# Reading an antibody interface through its side chains

The starting design is an antibody Fv modelled against a type II toxin-antitoxin system RelE/ParE family toxin from Jiella.

Target sequence: MDVVFLPRALADLGWFRRYYEQIFPDGALKARLQFEKTHQTLRDHPFAGRQAEENTREIVLGRTPFMFVYVVRNDRVEIIRVWDQRAGRSEDWP

Starting design: VH: EVQLVQSGAEVKKPGASVKVSCKASGFDDGIALYHWVRQRPGQGLEWIGWIDLEYRGKMFDPKFQGKARITVDASISTAYLELSRLRSDDTAVYYCSRLALLYWGQGTLVTVSS VL: AVVMTQTPLSLPVTLGQPASISCKSSQSLQDGDGYNFLNWFQQRPGQSPKRLIYLASKRDSGVPDRFSGSGSGTDFTLKISRVEAEDLGVYYCWQDFSGLLTFGQGTKLEIK

All structures and binding outcomes here are computed, not measured. Numbering runs sequentially along each chain. Binder residues carry VH or VL; unprefixed residues belong to the target.

The Fv sits across a largely helical surface. VH covers Phe5, Leu13, Gly14 and Glu21 and forms salt bridges with Arg17 and Arg32. VL meets Trp15, Tyr19, Ile23 and the loop residues Arg86 and Arg89. Both chains touch Arg18 and Gln22.

Each candidate is made from, and compared with, the best design so far, called the reference.

## 1. VL Y35L+S98T+G99W

Problem: VL Tyr35 rests against Ile23, VL Ser98 makes a backbone hydrogen bond with Arg18, and VL Gly99 grazes Ser90, Asp92 and Trp93. Is Y35L+S98T+G99W predicted to outperform the reference?

Solution: No, it underperforms badly, with no reliable pose. Tryptophan may crowd the target's loop, but the three swaps cannot be judged separately.

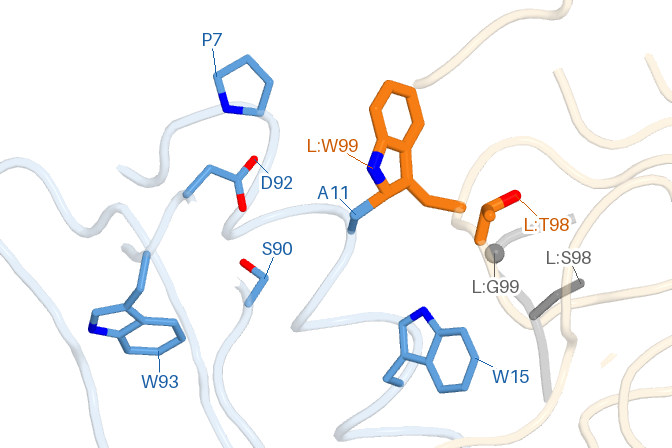
VL G99W and S98T near Trp15, Ser90, Asp92 and Trp93, with old side chains gray, new ones orange and target residues blue. These views use one predicted model apiece and draw its polar contacts as dashes; a bond that most other predictions lack is treated as absent in the text.

## 2. VH L99D

Problem: VH Leu99 lies against Glu21. Is predicted binding up, down or flat after L99D?

Solution: Sharply down. The candidate cannot be placed with confidence. Aspartate removes nonpolar surface and would put a negative charge beside Glu21, both plausible costs.

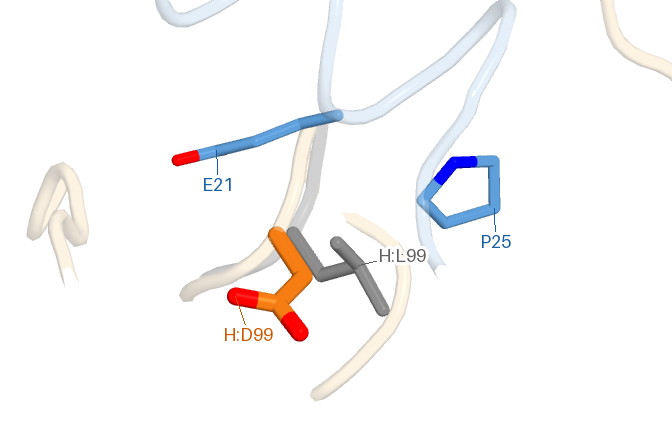
VH L99D near Glu21 and Pro25, laid onto the reference pose.

## 3. VL L55F

Problem: VL Leu55, in CDR-L2, contacts Gln22 and Ile23. Is L55F good, bad or neutral news for binding?

Solution: Bad news: predicted binding suffers greatly, and the pose is uncertain. Both side chains are hydrophobic, so the ring's size or shape is the likely problem.

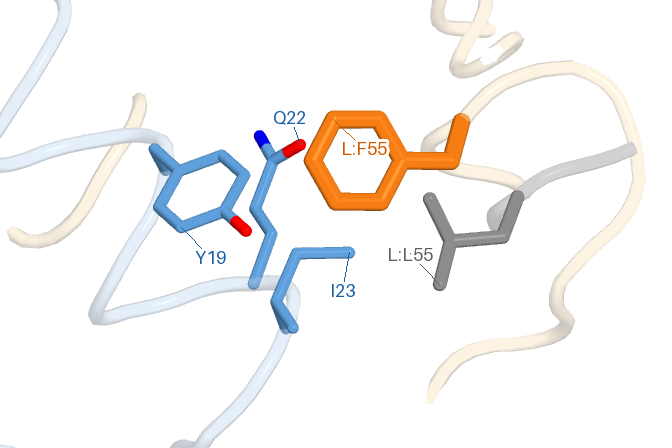
VL L55F beside Tyr19, Gln22 and Ile23.

## 4. VH G30Y

Problem: VH Gly30 lightly brushes Ala28, Leu29 and Arg32. If the bar is binding at least as well as the reference, is G30Y expected to clear it?

Solution: No, it falls far short, and no dependable pose emerges. Tyrosine may lack room, or CDR-H1 may need a backbone shape that glycine adopts more easily.

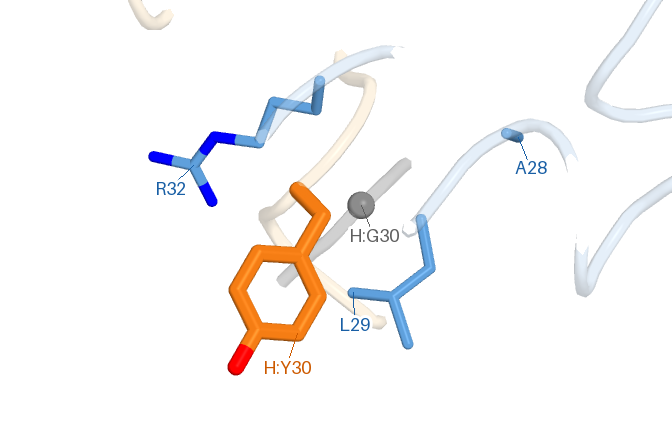
VH G30Y beside Ala28, Leu29 and Arg32.

## 5. VH L99N

Problem: L99N puts a neutral amide where VH Leu99 meets Glu21. Does the modelled binder attach better than before?

Solution: No, much less well. Asparagine hardly reaches Glu21, and CDR-H1 contacts shift, with VH Ala32 losing its backbone hydrogen bond to Glu21. Since aspartate and asparagine both fare poorly, lost leucine packing is a likelier explanation than charge alone.

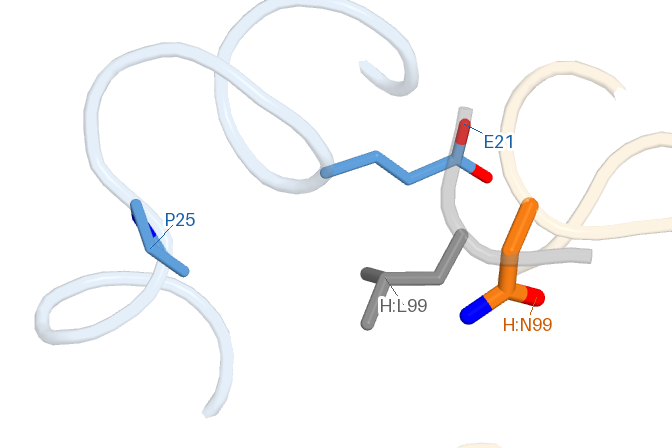
VH L99N near Glu21 and Pro25.

## 6. VH I31A

Problem: VH Ile31, in CDR-H1, leans on Glu21. Does I31A give better predicted affinity than the reference has?

Solution: Yes, predicted affinity improves, and this candidate becomes the reference. Alanine only skims Glu21. Elsewhere, VL Phe97 gains packing against Trp15, while VH Glu54 loses packing against Arg32 and VL Asn39 loses its hydrogen bond to Gln22. These contacts do not clearly explain the gain; perhaps a smaller side chain lets the loop settle.

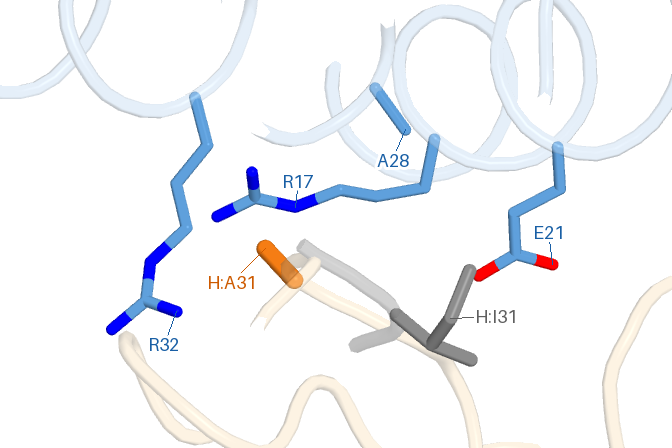
VH I31A among Arg17, Glu21, Ala28 and Arg32.

## 7. VH A31L+A32S+A100S

Problem: VH Ala31 and VH Ala32 just reach Glu21, while VH Ala100 sits against Gln22. Is A31L+A32S+A100S predicted to outperform the reference?

Solution: No, it underperforms. VH Leu31 contacts Arg17, and VH Ser100 hydrogen-bonds to Glu21 and Gln22, but VH Leu33 loses packing against Arg18 and VL Phe37 against Tyr19. Restoring bulk to CDR-H1 may hurt, though no swap is isolated.

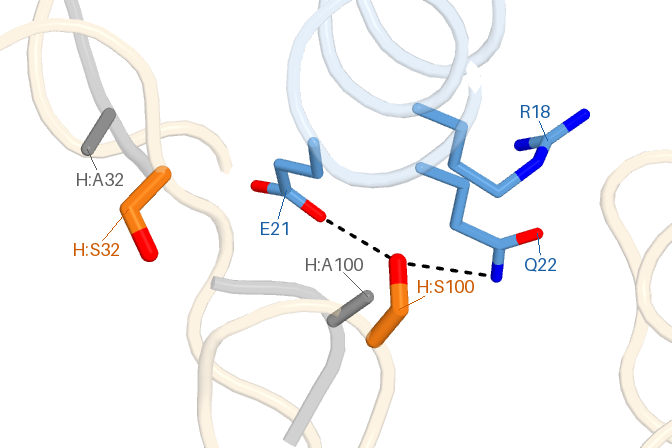
VH A100S and A32S near Arg18, Glu21 and Gln22.

## 8. VH A31D+L33N + VL G99W

Problem: VH Ala31 skims Glu21. VH Leu33 lies against Arg17 and Arg18 and has a backbone hydrogen bond with Glu21. VL Gly99 grazes Arg18, Arg89, Trp93 and Pro94. Is computed binding up, down or flat after VH A31D+L33N + VL G99W?

Solution: Far down, without a trustworthy pose. An acid near Glu21, lost leucine packing or tryptophan's bulk could each contribute.

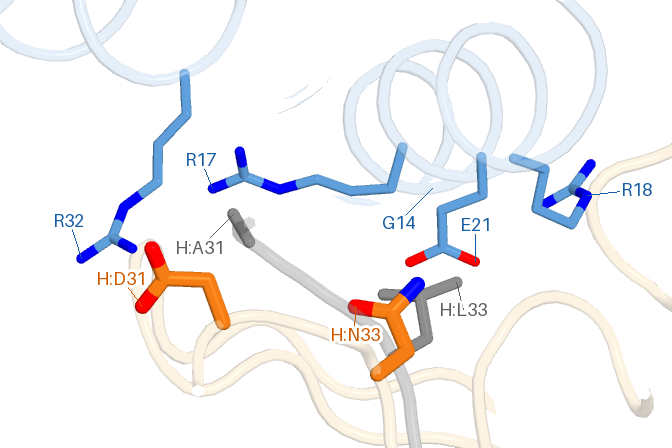
VH L33N and A31D near Arg17, Arg18 and Glu21, laid onto the reference pose.

## 9. VL D96N

Problem: VL Asp96 hydrogen-bonds to Gln22 and has a backbone hydrogen bond with Arg18. What kind of news is D96N for binding?

Solution: Bad news: predicted binding suffers. Asparagine keeps both bonds and adds packing against Arg18, while contacts elsewhere are traded, including the loss of VL Phe97 packing against Trp15. Because the shape changes little, the negative charge near Arg18 probably matters.

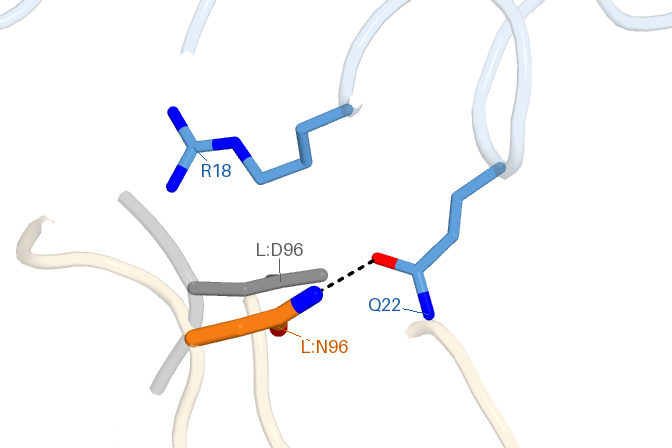
VL D96N beside Arg18 and Gln22.

## 10. VH W50F+G57N + VL L101Y

Problem: VH Trp50 covers Gly14, VH Gly57 brushes Leu10, and VL Leu101 rests on Arg18. Is VH W50F+G57N + VL L101Y expected at least to match the reference?

Solution: No, it falls far short, with its placement unresolved. Gly14 has no side chain, leaving a patch that tryptophan may cover better than phenylalanine, but either of the other swaps could be responsible.

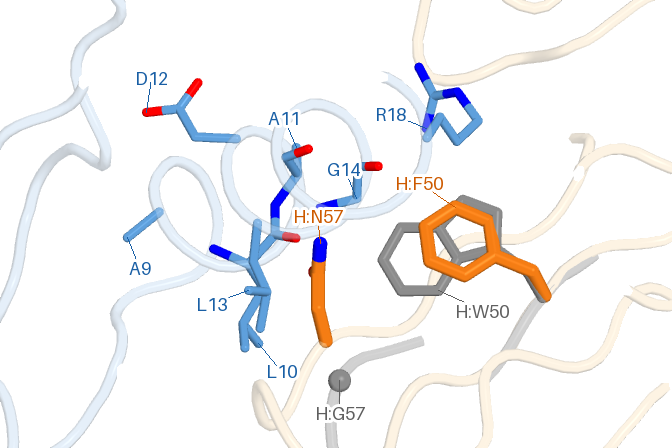
VH W50F and G57N near Leu10, Ala11 and Gly14, laid onto the reference pose.

## 11. VL D31Y

Problem: VL Asp31 has only faint contact with Trp15, Tyr19 and Arg86. After D31Y, does the modelled binder attach better?

Solution: No, about as before, so the reference stays. Tyrosine hydrogen-bonds to Trp15 and Asp84 and also nestles against Tyr19, Ala87 and Trp93. However, VL Phe97 loses its hold on Arg89, which may offset those gains.

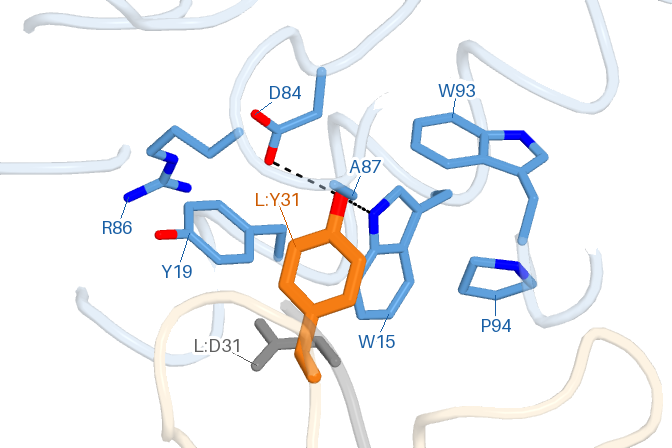
VL D31Y among Trp15, Tyr19, Asp84, Ala87 and Trp93.

## 12. VL L101M

Problem: VL Leu101, in CDR-L3, contacts Arg18. Does L101M give better affinity than the reference has?

Solution: No, predicted affinity is about equal, and the swap is not kept. Methionine still lies against Arg18, with some neighboring contacts reshuffled. A flexible side chain of similar size appears to be tolerated.

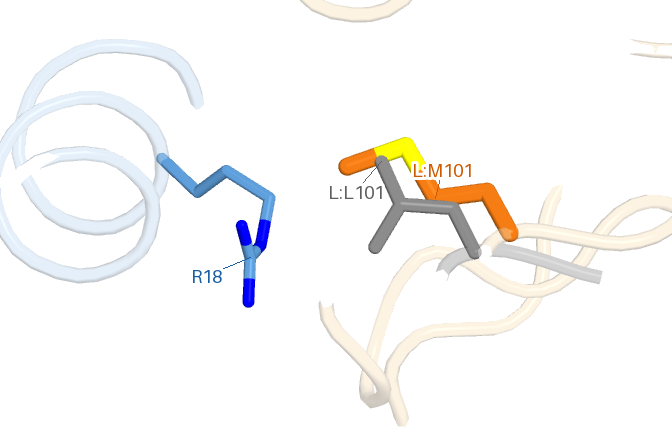
VL L101M beside Arg18.

## 13. VH Y55W + VL D31E+F97Y

Problem: VH Tyr55 sits against Phe5, Leu13 and Phe35. VL Asp31 grazes Trp15, Tyr19 and Arg86. VL Phe97 contacts Trp15 and Arg89, with a backbone hydrogen bond to the latter. Is VH Y55W + VL D31E+F97Y predicted to outperform the reference?

Solution: No, it underperforms by a wide margin. VH Trp55 keeps its partners and adds His39, and VL Glu31 forms a salt bridge with Arg81. But VL Tyr97 merely brushes Arg8, and VL Asp33 loses its salt bridge to Arg86. The VL losses are a plausible cause, though the swaps are not separated.

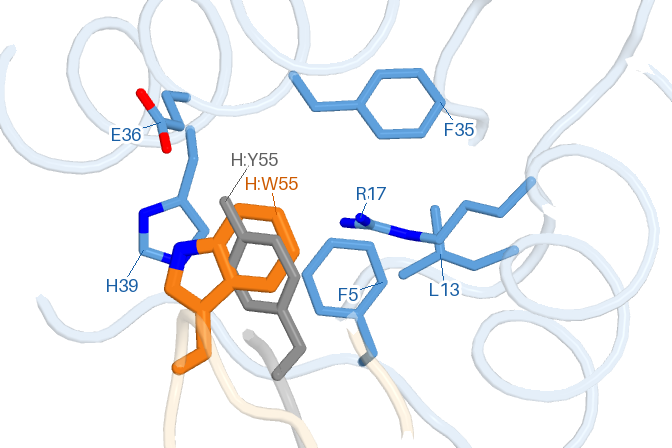
VH Y55W among Phe5, Leu13, Phe35 and His39.

## 14. VL L101F

Problem: L101F places an aromatic ring where VL Leu101 meets Arg18. Is predicted binding up, down or flat?

Solution: Steeply down. Phenylalanine scarcely contacts Arg18, and VL Phe97 loses its grip on Trp15 and Arg89. A rigid ring may disturb CDR-L3 where methionine can adapt, which also fits the poor result of the candidate carrying tyrosine here.

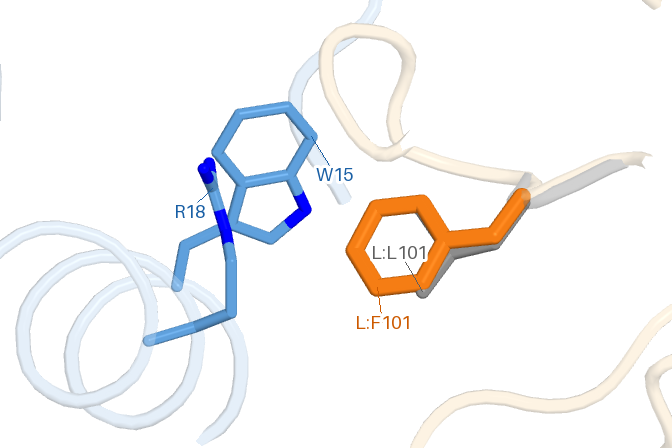
VL L101F near Trp15 and Arg18, with the old binder laid onto the new pose.

## 15. VL G99D

Problem: VL Gly99 lightly touches Arg18, Arg89, Trp93 and Pro94. Is G99D good, bad or neutral news for binding?

Solution: Good news: predicted binding rises, and this candidate becomes the reference. Aspartate forms salt bridges with Arg8 and Arg89 and rests against Trp93. A short acid probably suits this site because it reaches the arginines without the bulk of tryptophan.

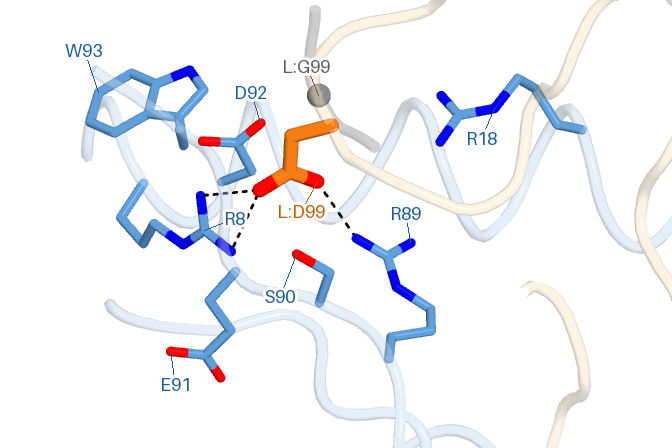
VL G99D among Arg8, Arg89, Asp92 and Trp93.

## 16. VH D52G

Problem: VH Asp52 contacts Leu13 and forms a salt bridge with Arg17. With the reference as the bar, is D52G expected to clear it?

Solution: No, it falls far short and yields no convincing pose. Glycine cannot supply the salt bridge, the likely cost, and its flexibility may also loosen CDR-H2.

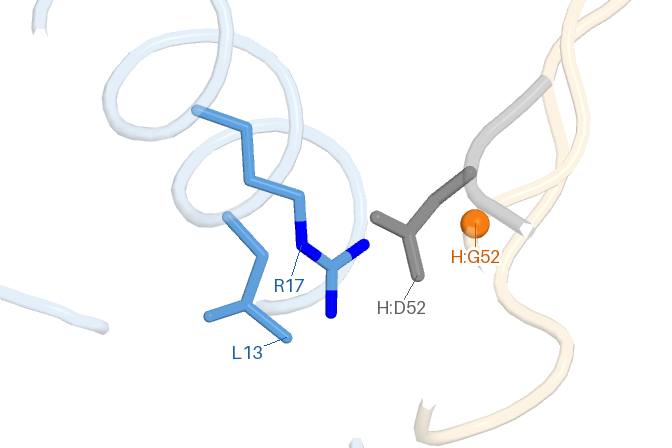
VH D52G beside Leu13 and Arg17.

## 17. VH A100S + VL F37W+L101Q

Problem: VH Ala100 contacts Gln22 and has a backbone hydrogen bond with Glu21. VL Phe37 lies against Trp15 and Ile23, and VL Leu101 against Arg18. After VH A100S + VL F37W+L101Q, does the modelled binder attach better?

Solution: Yes, it is predicted to attach better, and all three swaps enter the reference. VH Ser100 adds a hydrogen bond to Glu21, VL Trp37 spans Trp15, Arg18, Gln22 and Ile23, and VL Gln101 only grazes Arg18. The broader ring and new hydroxyl may both help, but neither can be credited alone. Indeed, VH A100S also appears in candidate 7, which loses ground.

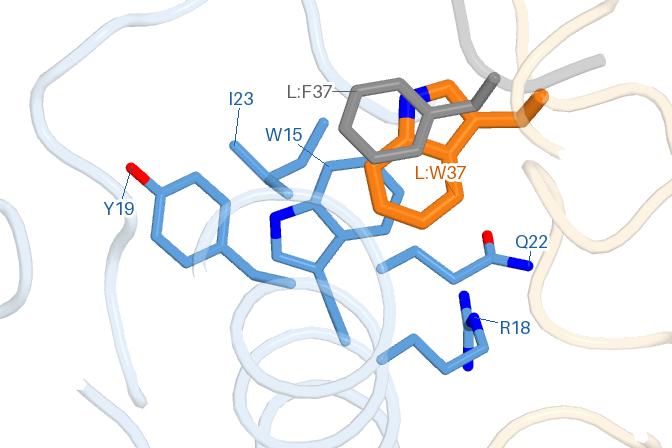
VL F37W among Trp15, Arg18, Gln22 and Ile23.

## 18. VL D99S

Problem: VL Asp99 now forms a salt bridge with Arg8 and sits near the like-charged Asp92. Does D99S give better affinity than the reference has?

Solution: No, predicted affinity is poorer. Serine makes only glancing contacts with Arg18, Asp92, Trp93 and Pro94, although VH Asp29 gains a salt bridge with Arg32. The attraction to Arg8 seems to outweigh any repulsion from Asp92.

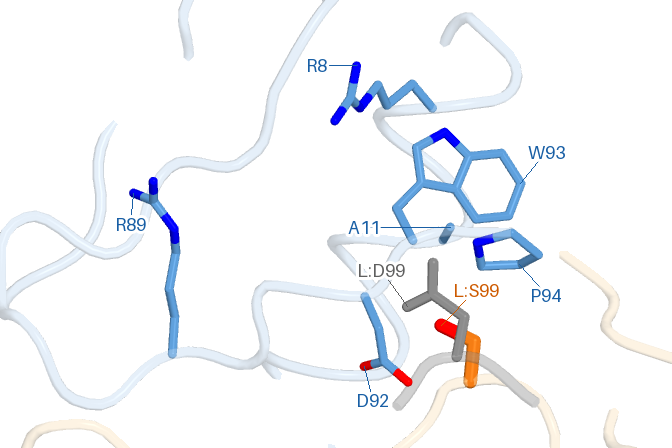
VL D99S among Arg8, Arg89, Asp92 and Trp93.

## The final design and what the target favors

The best design is candidate 17, carrying VH I31A+A100S and VL F37W+G99D+L101Q. It is predicted to bind far better than the start, with a confidently modelled interface.

Final design: VH: EVQLVQSGAEVKKPGASVKVSCKASGFDDGAALYHWVRQRPGQGLEWIGWIDLEYRGKMFDPKFQGKARITVDASISTAYLELSRLRSDDTAVYYCSRLSLLYWGQGTLVTVSS VL: AVVMTQTPLSLPVTLGQPASISCKSSQSLQDGDGYNWLNWFQQRPGQSPKRLIYLASKRDSGVPDRFSGSGSGTDFTLKISRVEAEDLGVYYCWQDFSDLQTFGQGTKLEIK

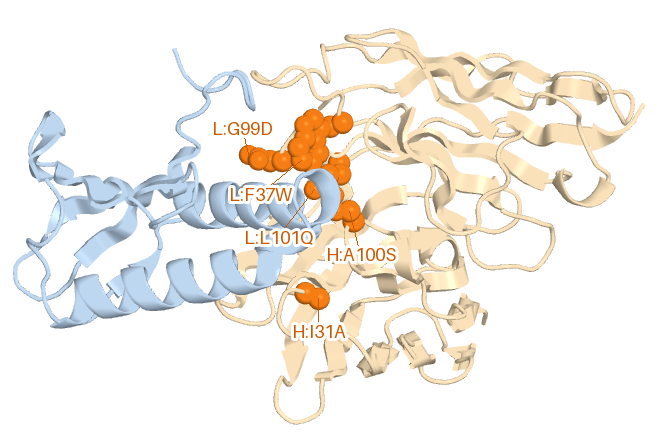
The whole final complex, with the target pale blue, the binder pale orange and side chains that differ from the start as orange spheres.

The predictions favor acids facing the target's arginines: VH Asp52 at Arg17, VL Asp99 at Arg8 and VL Asp96 near Arg18. Replacing any one with a neutral residue lowers computed binding. VH Glu54 and VL Asp33 supply further salt bridges, though their importance is untested.

They also favor closely fitted packing. VH Leu99 at Glu21 is preferred to short polar residues, and VL Leu55 at Gln22 and Ile23 to phenylalanine. The aromatics VH Trp50, VH Tyr55, VL Trp37 and VL Phe97 carry much of the remaining contact, and VH Ser100 hydrogen-bonds to Glu21, although these positions are varied only in combination.

Added bulk is the recurring thing to avoid. The predictions prefer small residues at VH positions 30 and 31, a short acid at VL position 99, and a flexible, nonaromatic side chain at VL position 101.